The target was the YHS domain-containing protein from Burkholderiaceae.

Target sequence: MARNQRDTPPLKDGEYWATCKERSPMAAILNGHGAVFPQSRMTVRDGWAYFMRDGKEVWRCNARYAAFNFTIQDA

Starting antibody Fv, numbered sequentially along each chain (H: heavy, L: light; target residues carry no prefix): VH: QVQLQQPGAELVKPGASVKLSCKASGYTFTFLDMNWVKQRPGQGLEWIGNVFPFDGHTNYNEKFKNKATLTVDTSSSTAYMQLSSLTSDDSAFYYCVREDHRGLAYWGQGTLVTVSA VL: EIVMTQAAPSVPVTPGESVSISCRSSKSLFLTPAINGLNWFLQRPGQSPQLLIYRISNRFSGVPDRFSGSGSETAFTLRTSRVEAEDVGVYYCMQDLRQPFTFGSGTKLELK

Predicted starting complex, target first:
Amino acid sequence: MARNQRDTPPLKDGEYWATCKERSPMAAILNGHGAVFPQSRMTVRDGWAYFMRDGKEVWRCNARYAAFNFTIQDA
Amino acid sequence: QVQLQQPGAELVKPGASVKLSCKASGYTFTFLDMNWVKQRPGQGLEWIGNVFPFDGHTNYNEKFKNKATLTVDTSSSTAYMQLSSLTSDDSAFYYCVREDHRGLAYWGQGTLVTVSA
Amino acid sequence: EIVMTQAAPSVPVTPGESVSISCRSSKSLFLTPAINGLNWFLQRPGQSPQLLIYRISNRFSGVPDRFSGSGSETAFTLRTSRVEAEDVGVYYCMQDLRQPFTFGSGTKLELK
């Protein structure tokens, strides 16, 4: 399935749920994912991921980073 | 604790190439885009492009895609920019800039490139 | 390409004054009402630029609370109250919503 860039396919532009892989808020904070914990809506556009909670952006990152570091489901 | 170390200056001849380095420390190098920015005196700031060190994926400002080549060496946590076919218009400060969720948050000190016959 | 315009090339100030710096973009810097890409930098003499404000109104770490930002769609303002000598330098607005990322031409804040 995945190799170098193809090992994890790039996320297409669209809307998703992103769920932290960390099991606790403290673990998420230590990994820099505290704003997303336990999950958030995620918008992908032009290679960037924007994370939303309660109508506000709480975080953003490279969409390739998001694909590796969160559990992603279509919204 | 984040540091981006760049050499202070490079003196180069017209028509040559130069490879500028940016040594990163204090964070996980592969997790965050490295950007490059040009500043000529009196001309302001121009974004050149970026590289995602995890997989080497690059994006270029169209103005620079035939001038600059962005690469990384993850084993040394170093980003590189090669500038080719140098002219006096390339004389400028060049900054490496680490991007995070707040944008272009951490800047190197810059390398002054002087192109002189 | 999104053009960023700072109409004032310089603003002379007396220490203790309040000052505003304006910036306009050629296109909306909002992807949605909640997602924007307008940022402000300060470049002090002889230094590299430093991030001051990100996403219109958020102060970067270590930035004094006398700095604030506001704006909507295509018109943005950086304000600083009680200007201090360390505030001297060139202020740039910048958008990172769409590549290529683009900067305004800068507004120099200088003491009278």

All structures and effects on binding described here were computed, and none has been tested by experiment.

Predicted binding after L:R55E and L:R98K, the first trial, was far worse than that of the starting baseline. L:R55 in CDR-L2 had lain against R60 despite their like charges, while L:R98 in CDR-L3 had formed a salt bridge with D46 near R45. The variant could not be placed reliably on the target. Glutamate might seem the natural partner for R60, but it did not succeed in this pairing, and either mutation could have been responsible.

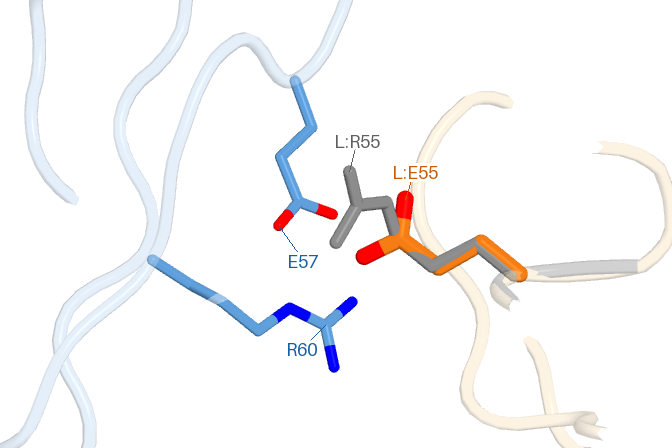
L:R55E laid onto the earlier pose near E57 and R60, with the old side chain gray, the new one orange and target residues blue. These views use one predicted model apiece and draw its polar contacts as dashes; the text follows the consensus of the predictions, so the two can differ.

Against the target, H:F52M, H:F54G and L:L31I made for a far worse predicted binder. In CDR-H2, H:F52 had rested against N62, R64 and Y65, and H:F54 against F68; L:L31 in CDR-L1 had met R45 and Y50. No dependable pose remained. Removing both rings probably stripped cover from the target's helical face, although the light-chain change may also have contributed.

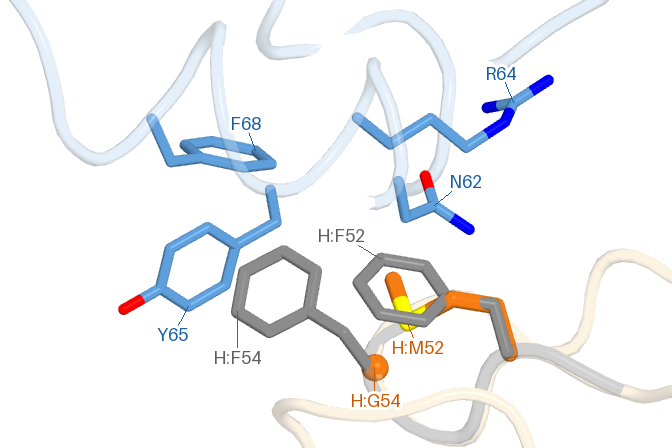
H:F52M and H:F54G laid onto the earlier pose near N62, R64, Y65 and F68.

H:L32H with H:M57 in place of histidine (H:H57M) strengthened predicted binding, and the pair entered the baseline. H:H57 in CDR-H2 had touched R64 and hydrogen-bonded to it, whereas methionine made no lasting contact. Neither did leucine or histidine at H:32 in CDR-H1. The contacts left the gain unexplained, but showed that this hydrogen bond was dispensable.

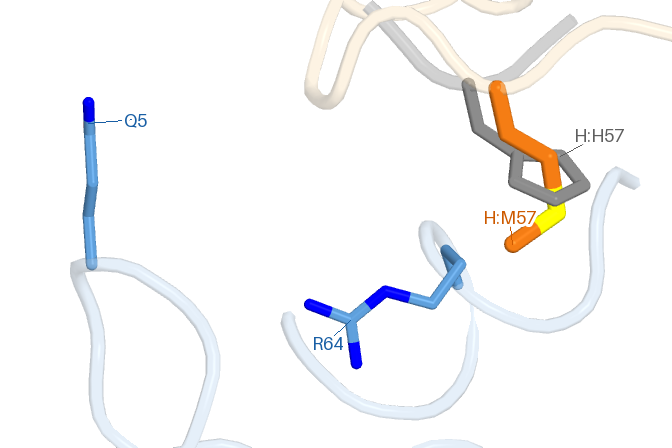
H:H57M with target residues Q5 and R64.

The L:A34G variant's modelled grip was no tighter or looser than before, so the baseline stood. Alanine in CDR-L1 had only grazed M52, G55, K56 and E57. Glycine formed a backbone-to-backbone hydrogen bond with E57, in a target strand. Its flexibility may have allowed the closer approach while also making the loop costlier to order.

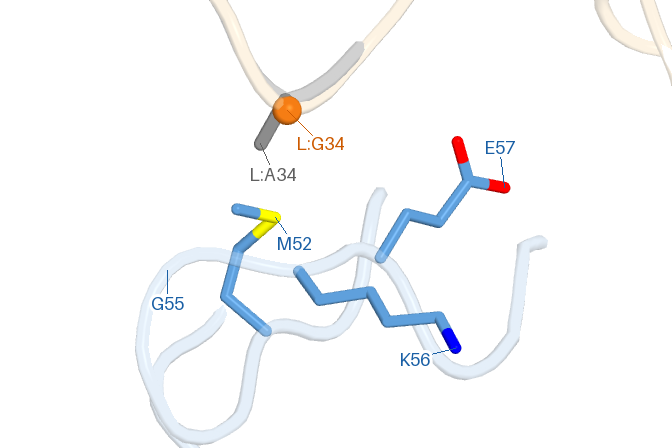
L:A34G with M52, G55, K56 and E57.

Predicted binding after L:I35R was far worse than that of the baseline. This CDR-L1 isoleucine had sat against Y50 and M52, and with arginine the model found no reliable complex. An aromatic ring and a thioether offer a largely nonpolar surface, which presumably suited a compact hydrocarbon better than a long, charged side chain.

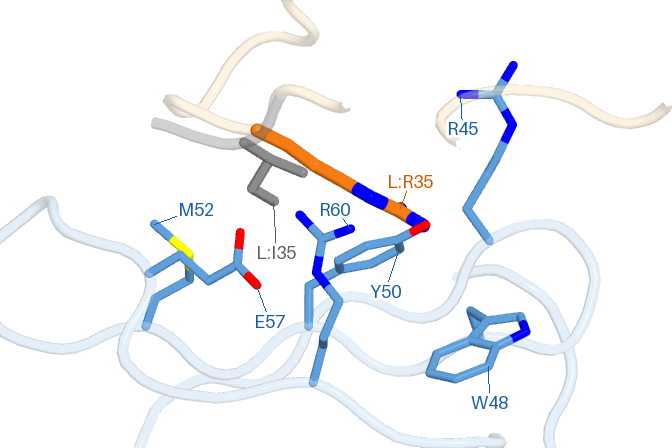
L:I35R laid onto the earlier pose among R45, W48, Y50, M52, E57 and R60.

H:F52L and H:D55W together made for a far worse computed binder. Before the change, H:F52 had covered N62, R64 and Y65, and H:D55, also in CDR-H2, had formed a salt bridge with R64. Afterward the pose was uncertain. Leucine offered less flat surface and tryptophan no negative charge, so both partners of R64 were altered at once.

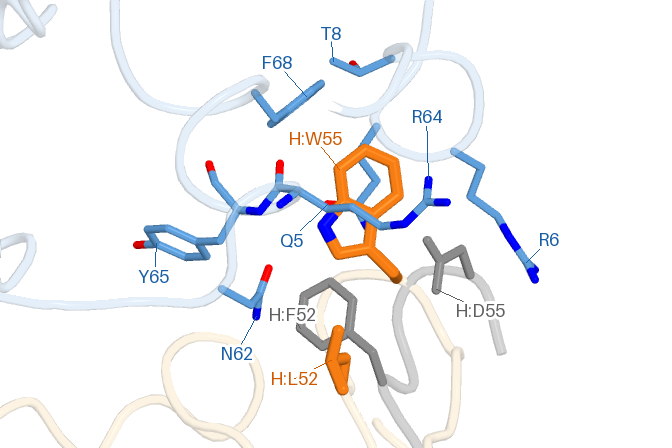
H:D55W and H:F52L with Q5, R6, T8, N62, R64, Y65 and F68.

H:D55N alone sharply weakened predicted binding, again leaving no trustworthy pose. Asparagine keeps nearly the size and shape of aspartate and can still hydrogen-bond, but it cannot form a salt bridge with R64. This trial therefore pointed to the charge itself as important, a loss that the tryptophan variant had shared.

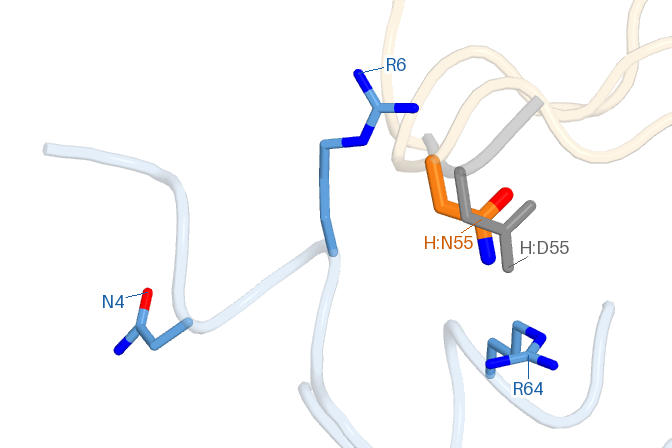
H:D55N with N4, R6 and R64.

With H:H101I and L:L31T, the expected grip was much looser than before. H:H101 in CDR-H3 had lain against W59 and R60, and L:L31 against R45 and Y50; the variant had no well-defined placement. Isoleucine lacks the flat ring that suits tryptophan and arginine neighbors, while threonine is shorter and more polar than leucine. Either could have spoiled the fit.

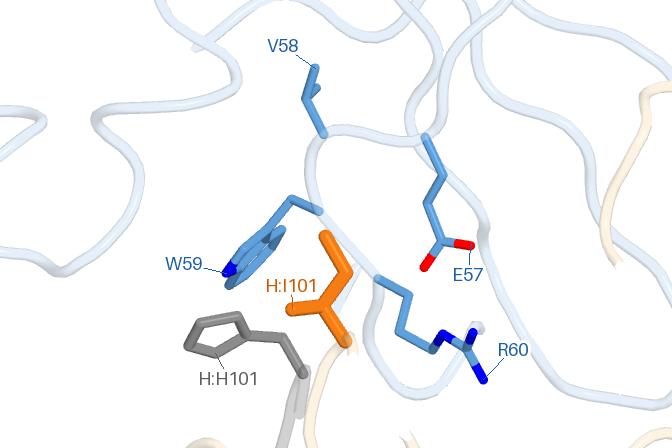
H:H101I with E57, V58, W59 and R60.

Modelled binding after H:H101L and L:L31P was far below that of the baseline. The same contacts were at stake, and no credible pose emerged. Leucine could not supply a ring beside W59 either, and proline may have constrained CDR-L1 while shortening its reach toward Y50. Because both positions again changed together, their effects remained entangled.

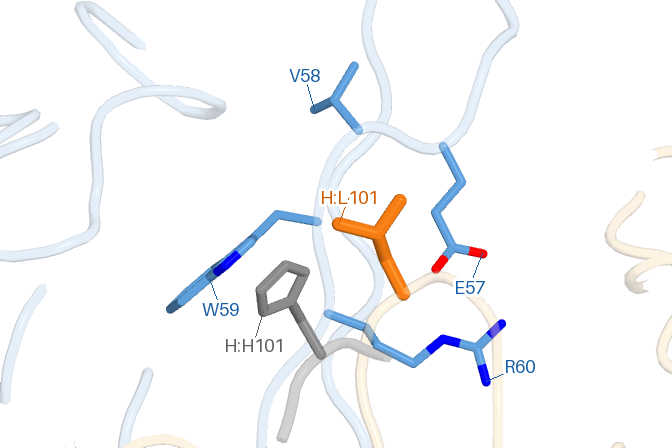
H:H101L with E57, V58, W59 and R60.

Against the target, H:D33H made for a far worse predicted binder. The CDR-H1 aspartate had touched W48 and hydrogen-bonded to N62, both on target strands. With histidine, the complex could not be modelled with confidence. A bulkier, mostly neutral ring probably could not reproduce the carboxylate's hydrogen-bond geometry in that space.

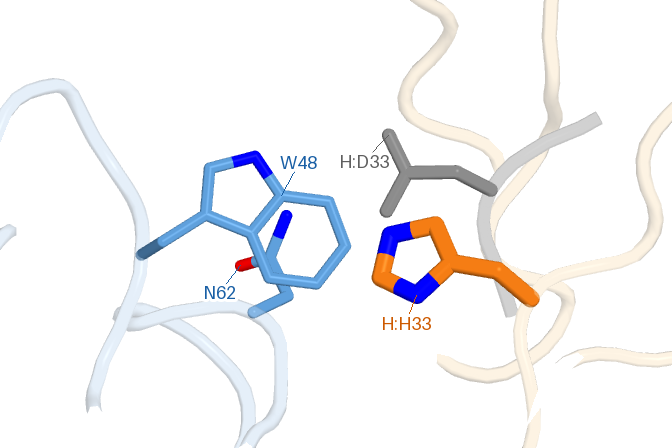
H:D33H with W48 and N62.

H:F54E and L:L31Q greatly weakened predicted binding and left the pose unresolved. Phenylalanine had met F68, and leucine had met R45 and Y50. Each mutation put a polar group where a nonpolar side chain had lain against a target ring. Such groups are costly to remove from water, a plausible reason for the loss, though neither was tested alone.

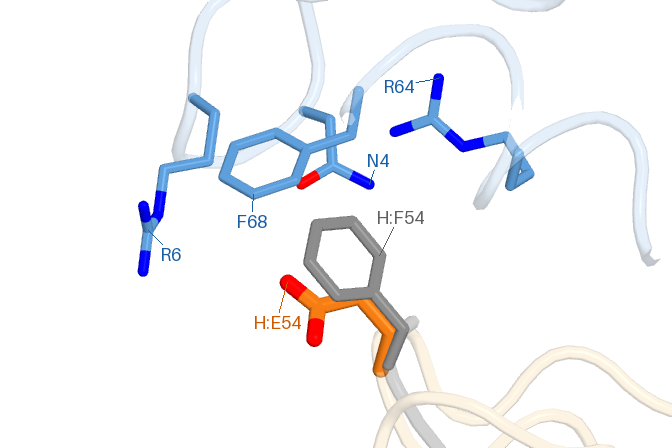
H:F54E laid onto the earlier pose near N4, R6, R64 and F68.

The H:D33E variant's computed grip was looser than before. Glutamate kept the contact with W48 and the hydrogen bond to N62, and also pressed against N62, but H:F52 lost its contact with R64. The extra methylene apparently disturbed the neighboring fit. The loss was milder than with histidine, suggesting that both the carboxylate and its short reach mattered.

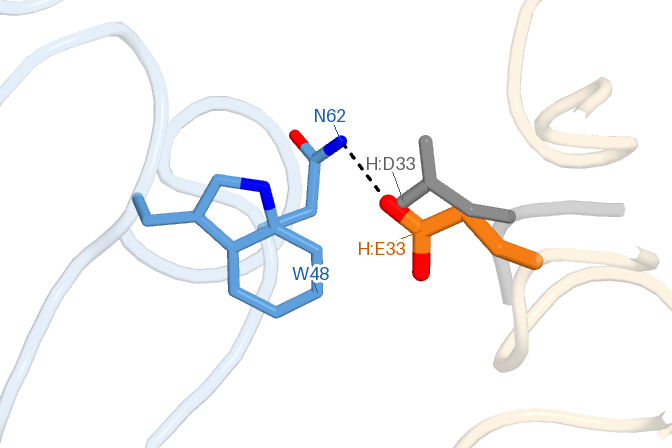
H:D33E with W48 and N62.

Predicted binding after H:D33S and L:I35Q was far worse than that of the baseline, with no reliable pose. Serine removed the carboxylate that had engaged N62 beside W48, and glutamine brought an amide to the nonpolar surface of Y50 and M52. The result agreed with the earlier single mutations at both positions, without showing which cost more.

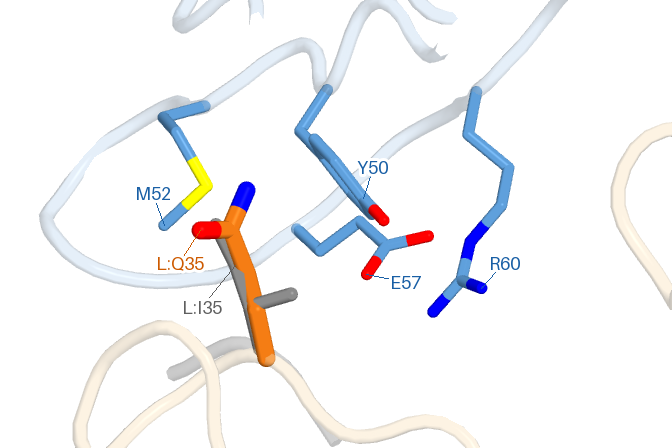
L:I35Q with Y50, M52, E57 and R60.

L:F101Y made for a better predicted binder and was carried forward. Phenylalanine in CDR-L3 had made no persistent target contact, whereas tyrosine brushed W48. The added hydroxyl extended the side chain while preserving its ring, and may have filled out the edge of the interface. So light a contact explained the gain only in part.

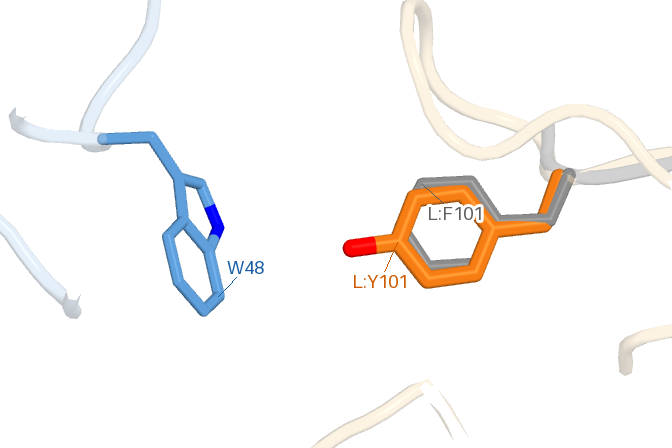
L:F101Y with W48.

H:F31N, H:E99Q and L:A34G together strengthened predicted binding, and all three joined the baseline. Asparagine in CDR-H1 kept phenylalanine's contact with Y65, glutamine in CDR-H3 kept glutamate's contact with W48, and glycine again made the backbone hydrogen bond with E57. A neutral amide may be easier than a carboxylate to bury beside tryptophan. No mutation could be credited individually, however, and L:A34G alone had made no clear difference earlier.

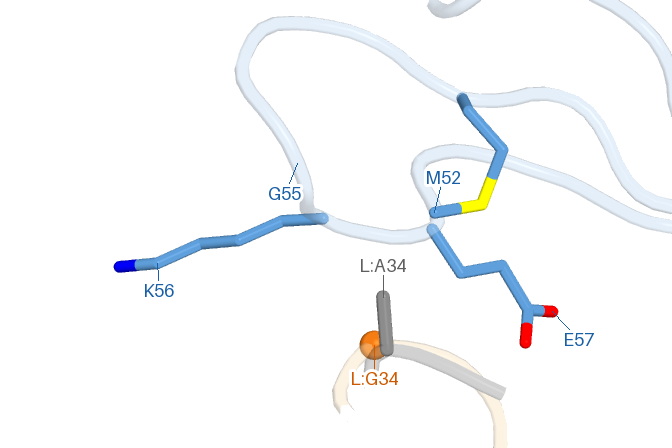
L:A34G with M52, G55, K56 and E57.

The H:F54L variant's modelled grip was no tighter or looser than before, and it was not adopted. Phenylalanine in this baseline touched Q5 and F68, while leucine retained only F68. A nonpolar side chain thus seemed sufficient here even without a ring, consistent with the losses in the variants containing glycine or glutamate.

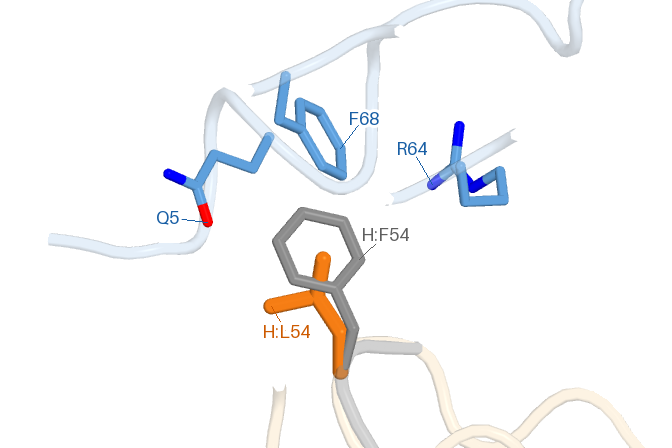
H:F54L with Q5, R64 and F68.

The best design carried H:F31N, H:L32H, H:H57M, H:E99Q, L:A34G and L:F101Y. It had a confidently modelled interface and was predicted to bind far better than the starting antibody.

Its sequence: VH: QVQLQQPGAELVKPGASVKLSCKASGYTFTNHDMNWVKQRPGQGLEWIGNVFPFDGMTNYNEKFKNKATLTVDTSSSTAYMQLSSLTSDDSAFYYCVRQDHRGLAYWGQGTLVTVSA VL: EIVMTQAAPSVPVTPGESVSISCRSSKSLFLTPGINGLNWFLQRPGQSPQLLIYRISNRFSGVPDRFSGSGSETAFTLRTSRVEAEDVGVYYCMQDLRQPYTFGSGTKLELK

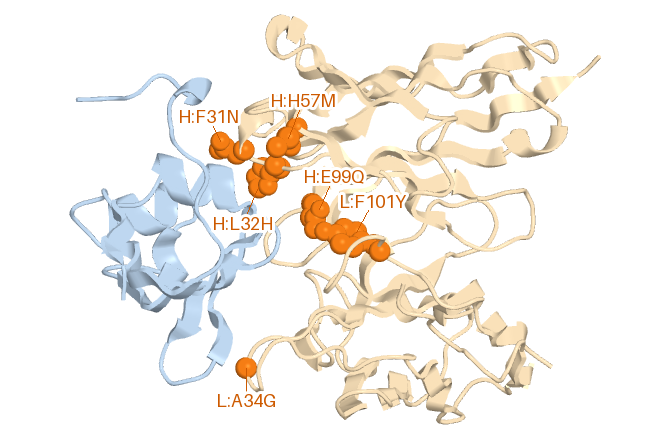
The whole final complex, with the target pale blue, the binder pale orange and side chains that differ from the start as orange spheres.

For this target, the predictions most clearly favored a negative charge at H:55 facing R64, a short carboxylate at H:33 for N62, and nonpolar isoleucine at L:35 against Y50 and M52. F68 accepted either phenylalanine or leucine at H:54. They also favored keeping H:F52 over N62, R64 and Y65, H:H101 against W59 and R60, and L:L31 against R45 and Y50, although these were changed only in combinations. The same caveat applied to L:R55 and L:R98, which in the best design formed salt bridges with E57 and D46. R60 was further held by a salt bridge from L:D96 and a backbone hydrogen bond with L:N36, neither of which was varied.

The gains came with tyrosine at L:101 near W48 and with combinations that included amides at H:31 and H:99, glycine at L:34, histidine at H:32 and methionine at H:57. The predictions argued against neutralizing H:D55, lengthening or enlarging H:D33, and putting charged or polar groups in place of the nonpolar side chains at L:35 and, less certainly, L:31 and H:54.